# Editing a minibinder against an HTH MarR-type protein

The target is an HTH MarR-type domain-containing protein from Actinomycetes.

Target sequence: MPSPTPPRRPDDLVQLLTRAVRLAARRLQGVLEAEGCSLDAWRVLASLSDGEGHHMTGLAEAAFLPPPTLTKLVDQLVDQNLVHRRVDPFDRRRILAHLTPRGQEYWRRVDRAVRAGRPSLGDGDDDLLRSLLHRLAATLEDPARV

Starting binder: GKYKEKNYYFFDWLNDLLIEILDEIEEELLELAKNGKYDEVKEILDEVASEVFEALLEDIKEVYGDNFSLEELKEELIERYIEFLKEEIEEQ

Here is the predicted structure of the unmutated complex.
């Protein structure tokens, strides 16, 4: 009688996600390095890429960075004329950050390189994966499923 | 002011954070200001800012270094908010 070899459980879901994130981040880092753009700068520029003004606290939330670290980065982007600060027309106490025209050109170049370097699963699987990841995140945020 | 000009993103971020907390009591603060009770306004602002700054002390030190005055930074932010209240009253 042959000894059954149990199928290897390919990996726990958390382990699969961890590996996928690490591999994706490595690829992204390589593309960004070639463009002279840090990962943190990419996150901030991506947050501003919708063409809208963003409050300082909104940038901090989007970047997931300690405020002192984000301070250095945003001040550098302003000094490089990639980001512009203006008073919020609806709340004079606050400042909005925007991409400048030069910042928009810089973002477009970096974004193009990132998208060109992104592998595709093919056959609509990219859209399926995105859908499944959204559902997973929603499930994990639901306290009724603890 | 001194702290705004030194690290303008961080100062503006502290300002946003303080404003977001103060929004819950802005109508009370505005009413006090309309009645000329700026001493009470300052007292409330100082209490709120002190709680926020206690939680953020390590971050503030990282940005402004060891030679900063927590009280001067608080006063700069408080004066900005009080100037806002005065402007709101004048527009009415």
């Amino acid at each position: 009688m042959p000894s059954p070899t149990p199928p290897r459980r390919p990996d726990d879901l958390v382990q699969l996600l961890t590996r996928a994130v690490r591999l994706a981040a490595r690829r992204l880092q390589g593309v960004l390095e070639a463009e002279g753009c840090s990962l943190d700068a990419w996150r901030v520029l991506a947050s501003l890429s919708d063409g809208e003004g963003h409050h300082m606290t909104g940038l901090a939330e989007a970047a997931f960075l300690p405020p002192p670290t984000l301070t250095k980065l945003v001040d550098q982007l302003v000094d490089q004329n990639l980001v512009h600060r203006r008073v919020d027309p609806f709340d004079r106490r606050r400042i909005l950050a925007h991409l400048t025209p030069r910042g928009q050109e810089y973002w477009r170049r970096v974004d193009r390189a990132v998208r060109a370097g992104r592998p595709s699963l093919g056959d609509g699987d990219d859209d399926l994966l995105r859908s499944l990841l959204h559902r997973l995140a929603a499930t994990l945020e639901d306290p009724a499923r603890v | 002011g001194k702290y705004k000009e030194k690290n303008y993103y961080f100062f503006d971020w502290l300002n946003d954070l303080l404003i977001e907390i103060l929004d819950e009591i802005e109508e009370e603060l505005l009413e006090l200001a309309k009645n000329g009770k700026y001493d009470e306004v300052k007292e409330i602002l100082d209490e709120v800012a002190s709680e926020v700054f206690e939680a953020l002390l390590e971050d503030i030190k990282e940005v402004y270094g060891d030679n900063f005055s927590l009280e001067e930074l608080k006063e700069e932010l408080i004066e900005r908010y009080i100037e806002f209240l005065k402007e709101e009253i004048e527009e009415q």

All structures here are modeled, and every effect on binding is a prediction rather than a measurement.

## Binder helix 4 and the early turns of helix 2

Problem: The starting binder is the first template. What does F84→R, in helix 4, do to it?

Solution: It is predicted to strongly destabilize the complex. F84 lies against the target's loop residue R93, whereas the mutant cannot be placed reliably. A positive charge beside target R92 and R93 is a plausible cause.

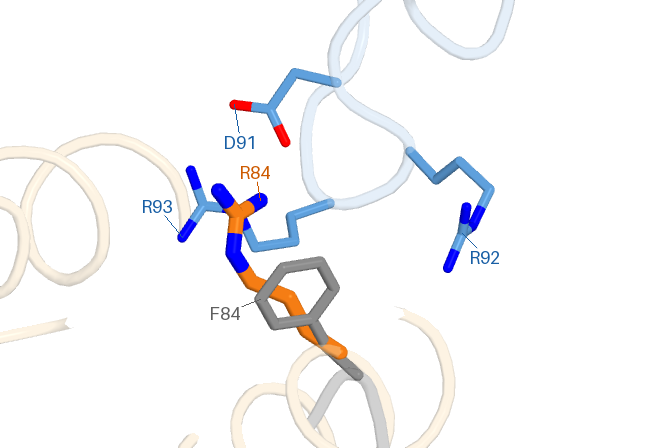
F84→R overlaid on the template's pose near target D91, R92 and R93, with the old side chain gray, the new one orange and target residues blue. In every panel, a dashed line is a polar contact in that particular model; only those that persist from model to model count as bonds in the text.

Problem: How does Y9→S, in helix 2, fare?

Solution: This edit is predicted to stabilize the complex, and the mutant becomes the template. Y9 touches target M56, L70, T71 and V74 and hydrogen-bonds to the M56 backbone and D75, while serine only grazes T71. The binder shifts, bringing its Y8 against target M56, T71 and I95, though its F10 and D12 lose contacts. Removing the ring may let the helix settle more comfortably.

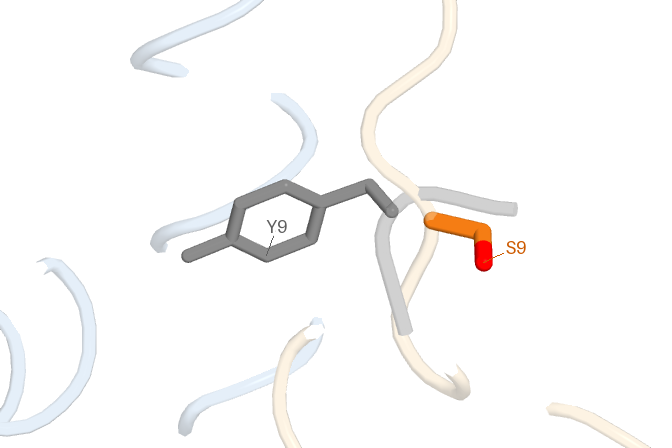
Y9→S, with the old binder overlaid on the new pose.

Problem: What happens with F84→Y?

Solution: The complex is predicted to be destabilized. Both rings rest on target R93, and binder D16 even gains contact with target R94. The contacts do not explain the loss, though the added hydroxyl may be awkward to accommodate.

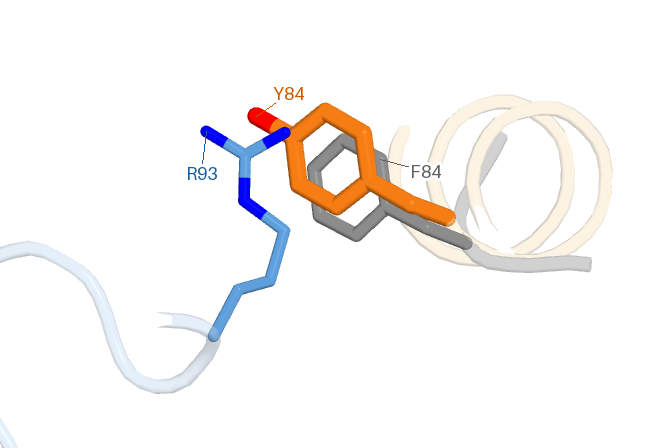
F84→Y beside target R93.

Problem: What is the effect of Y8→I, in helix 2?

Solution: Isoleucine is predicted to stabilize the complex and joins the template. Of the tyrosine's target partners, M56, T71, R85 and I95, it keeps only R85, on a strand. The pose shifts again: binder S9 now meets the target helix at T71, V74 and D75, while binder W13 gives up some contacts. The benefit may come from this reseating.

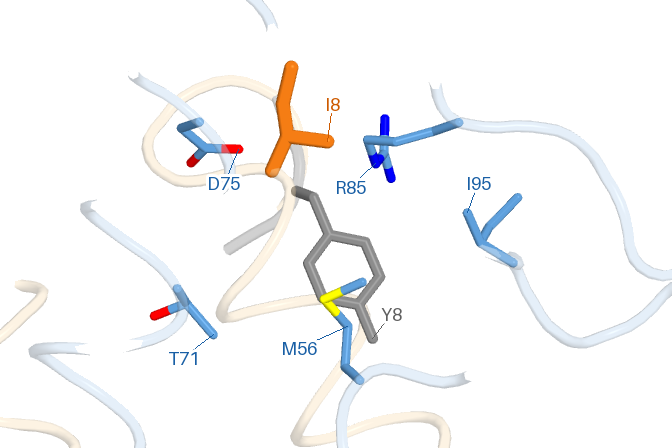
Y8→I with target M56, T71, D75, R85 and I95.

## Along the target's helix and arginine loop

Problem: How does the complex respond to V63→Y, in binder helix 3?

Solution: Strong destabilization is predicted. Valine touches target P68, and tyrosine keeps that contact, reaches target K72 and hydrogen-bonds to target D75. These additions do not account for the result, but the larger ring may crowd a target helix already engaged by binder helix 2.

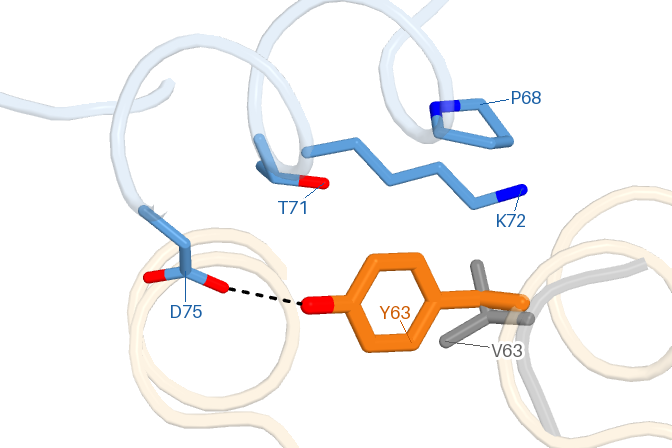
V63→Y with target P68, T71, K72 and D75.

Problem: What follows from reversing a charge in helix 2 with E26→K?

Solution: The reversal is predicted to destabilize the complex. E26 forms a salt bridge with target R93, and lysine puts a like charge there instead. The repulsion probably outweighs a new hydrogen bond from binder S9 to target R85.

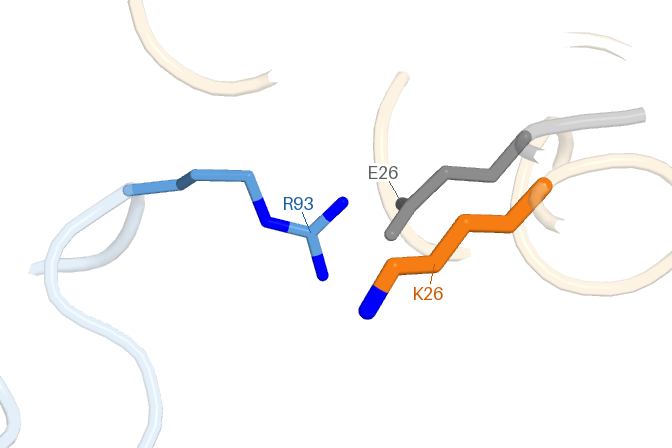
E26→K beside target R93.

Problem: How does F84→L compare with the template?

Solution: Leucine is predicted to destabilize the complex. It still touches target R93, and binder R80 gains a hydrogen bond to that residue's backbone. A flat phenyl ring may simply fit against arginine better than a branched aliphatic chain does.

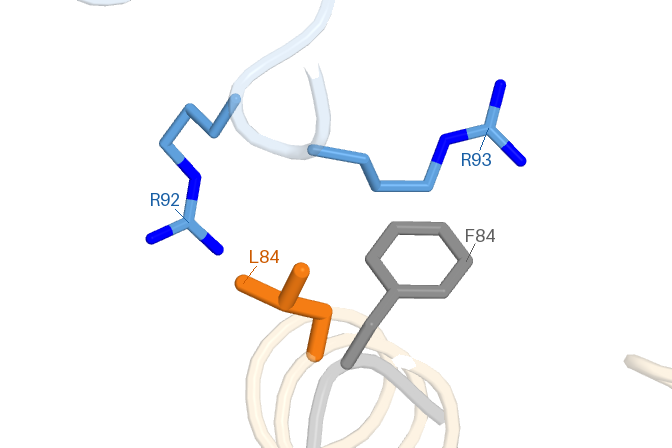
F84→L with target R92 and R93.

Problem: With I8 in place, what does S9→Y do?

Solution: Restoring tyrosine is predicted to destabilize the complex. Serine hydrogen-bonds to target D75 through both its side chain and its backbone. Tyrosine spreads farther, to target V78 and R85, but makes neither bond, which may be a poor trade in this template.

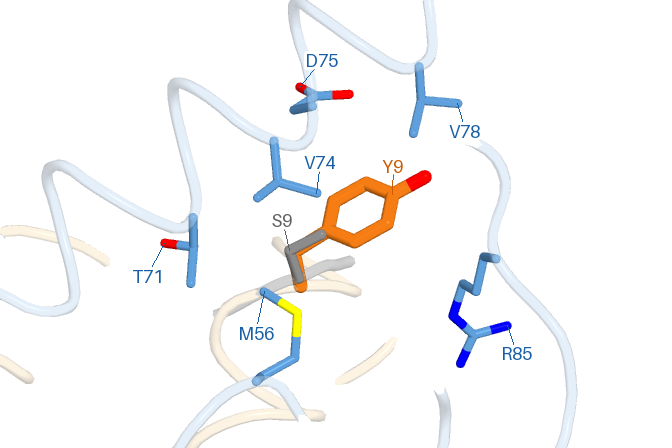
S9→Y with target M56, T71, V74, D75, V78 and R85.

Problem: What comes of E88→L, in helix 4?

Solution: Predicted stability stays about the same, so the template keeps E88. Its salt bridge to target R92 disappears, and leucine finds no lasting partner. Binder E87 and E91 also pair with R92, perhaps making one bridge dispensable.

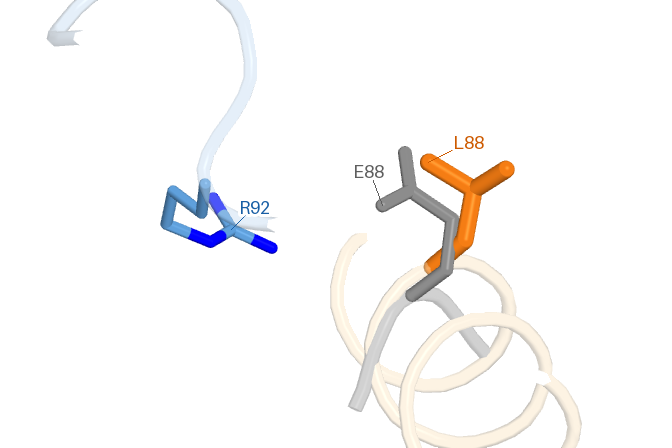
E88→L beside target R92.

## Along binder helix 2

Problem: What happens when E20→Q swaps an acid for an amide?

Solution: The complex is predicted to be about as stable as before, and the template stands. Glutamine loses the salt bridge to target R94 but preserves the hydrogen bond to target T57. Small rearrangements, including a new bond from binder D16 to T57, may compensate.

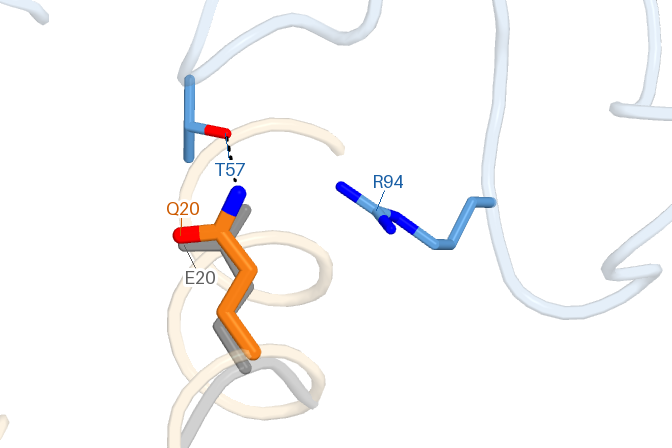
E20→Q with target T57 and R94.

Problem: One turn earlier, how does D16→T fare?

Solution: Threonine is predicted to destabilize the complex. Aspartate hydrogen-bonds to the backbone of target M56 and pairs with target R94. Threonine still touches target T57 and R94 but makes neither polar link, and binder D12 and E20 lose their salt bridges too. This suggests that D16 supports a wider network.

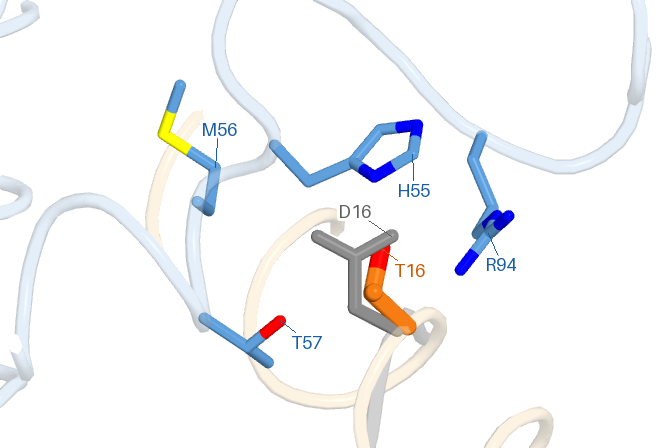
D16→T with target H55, M56, T57 and R94.

Problem: What does D12→Y do to the complex?

Solution: It is predicted to stabilize the complex, and this mutant becomes the template. Tyrosine gives up the salt bridge to target R85 and keeps contact with target I95. Hydrogen bonds appear from binder S9 to R85 and from binder R80 to the target's R93 backbone. The ring may cover the hydrophobic I95 better while freeing R85 for serine.

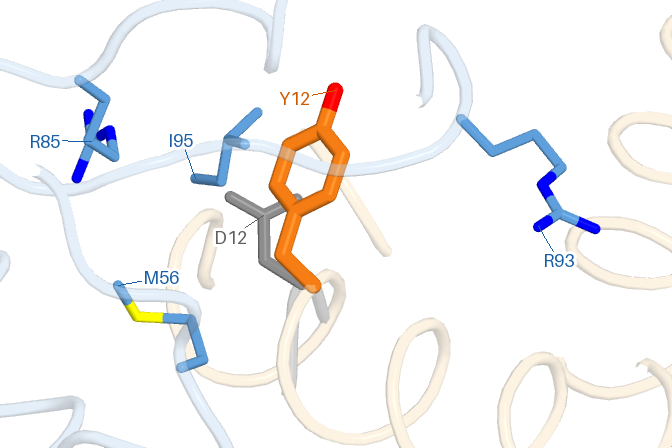
D12→Y with target M56, R85, R93 and I95.

Problem: How does this template respond to S9→M?

Solution: The prediction is a strongly destabilized complex. Methionine reaches target M56 and I95 but loses serine's hydrogen bonds to target D75 and R85. Binder D16, D23 and E88 each lose a polar link too, suggesting a disturbance that spreads along the interface.

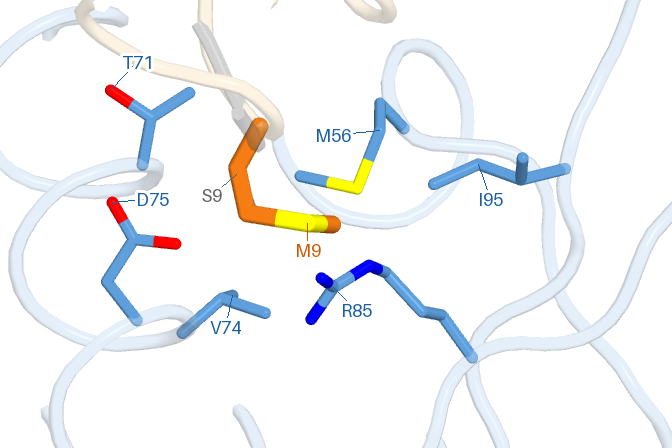
S9→M with target M56, T71, V74, D75, R85 and I95.

Problem: What about S9→D?

Solution: Aspartate is predicted to destabilize the complex. It forms a salt bridge with target R85, but sits close to the negative target D75, where serine made hydrogen bonds. That repulsion is a likely cost, and binder E26 also loses its bridge to target R93.

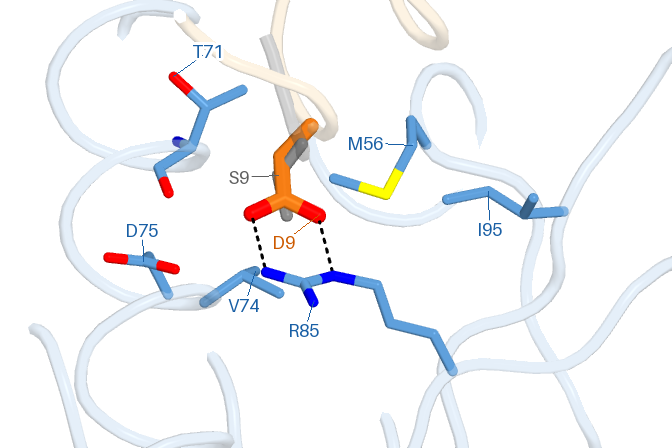
S9→D with target M56, T71, V74, D75, R85 and I95.

Problem: What is the effect of N35→E, late in helix 2?

Solution: The edit is predicted to leave stability essentially unchanged and is not carried forward. Neither side chain makes lasting contact with the target, so the added charge presumably has little to act on.

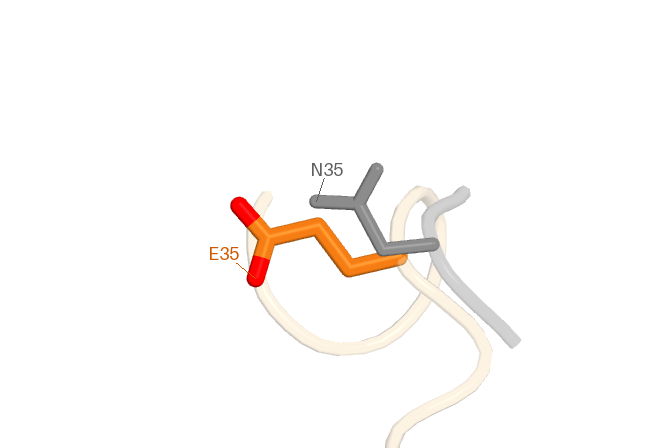
N35→E on the binder.

Problem: How does D16→L turn out?

Solution: Leucine is predicted to strongly destabilize the complex. In this template, D16 hydrogen-bonds to the backbones of target M56 and T57 and pairs with target R94. The mutant has no dependable pose to inspect, but a hydrocarbon side chain could supply none of those links.

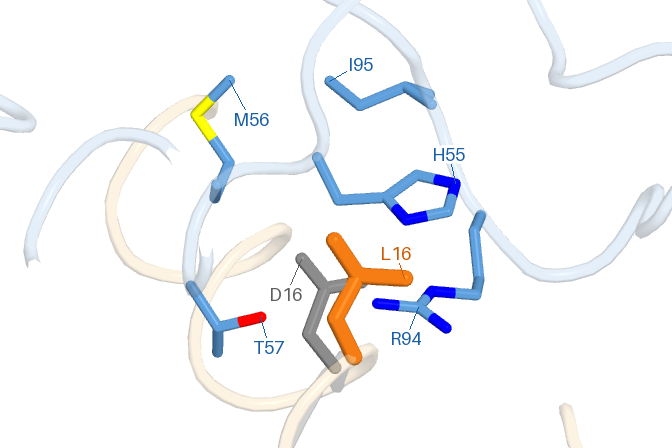
D16→L overlaid on the template's pose, with target H55, M56, T57, R94 and I95.

Problem: With Y12 now present, what does S9→Y do?

Solution: This time predicted stability is roughly unchanged, and serine stays. Tyrosine loses the bonds to target D75, but hydrogen-bonds to target R85 and adds contacts with target M56, V78 and I95. The R85 bond and the M56 and I95 contacts are absent from the same edit in the D12 template, so the neighboring residue appears to change what tyrosine can offer.

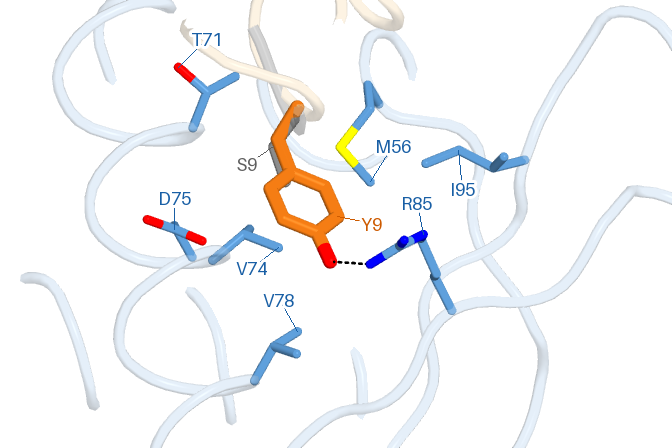
S9→Y with target M56, T71, V74, D75, V78, R85 and I95.

Problem: What follows from D16→N?

Solution: The complex is predicted to be strongly destabilized. Asparagine is nearly the same shape and hydrogen-bonds to target T57 and R94, but loses both backbone bonds and the salt bridge. Binder E20 and R80 also lose links to the target loop. The carboxylate itself seems important, though the contacts leave unclear why the penalty is larger than for threonine.

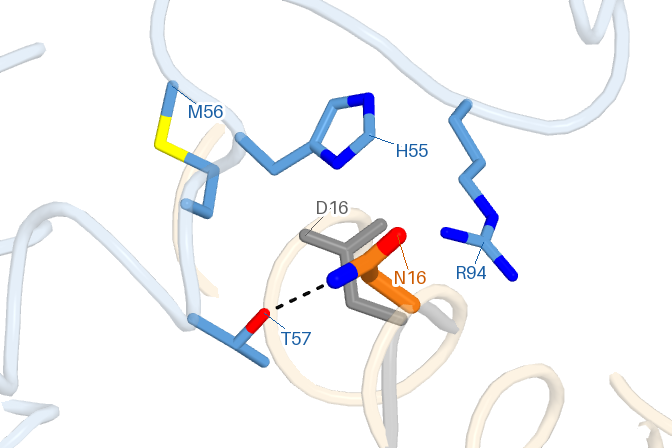
D16→N with target H55, M56, T57 and R94.

Problem: How does S9→W compare with the template?

Solution: Tryptophan is predicted to destabilize the complex. It covers a broad target patch, newly including M56, V78, I95 and A97, but makes none of serine's hydrogen bonds. Binder E26 also loses its bridge to target R93. The extra surface apparently does not repay these losses.

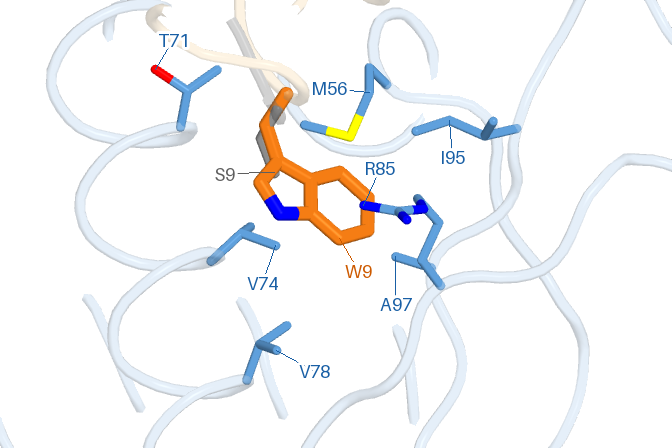
S9→W with target M56, T71, V74, V78, R85, I95 and A97.

## The whole interface

The best design carries Y8→I + Y9→S + D12→Y. Its interface is modeled with confidence, and its complex is predicted to be far more stable than that of the starting binder.

Final binder: GKYKEKNISFFYWLNDLLIEILDEIEEELLELAKNGKYDEVKEILDEVASEVFEALLEDIKEVYGDNFSLEELKEELIERYIEFLKEEIEEQ

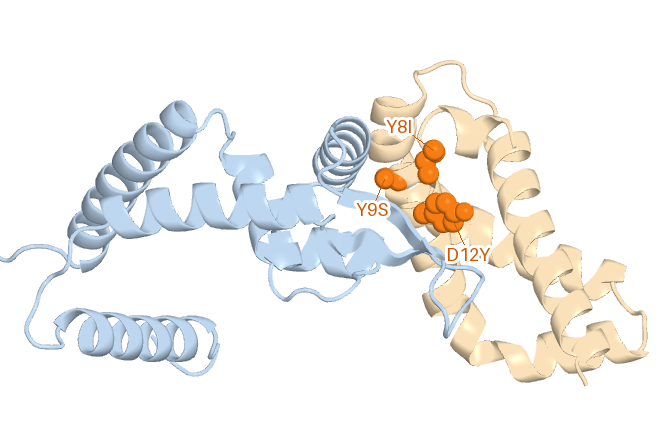
The final complex, with the target pale blue, the binder pale orange and the side chains that differ from the start as orange spheres.

The predictions favor a binder whose helix 2 carries most of the interface. At its center, position 16 calls for aspartate, which links the target's M56 and T57 backbone to its R94. Nearby, they favor isoleucine at 8 against target R85, tyrosine at 12 against target I95, and a small hydrogen-bonding serine at 9 facing target D75 and R85. Tyrosine matches that serine only with Y12 present. Binder F10, W13 and I19 add packing, although no mutant tests them.

Around the target's arginine loop, the predictions favor phenylalanine at binder position 84 and glutamate over lysine at 26, while the charge at either 20 or 88 can be spared. They argue against new positive charges near target R93, neutral replacements for binder D16, tyrosine in place of binder V63, and methionine, aspartate or tryptophan at position 9. Touching more of this target is not enough to raise predicted stability, especially when it costs well-placed polar bonds.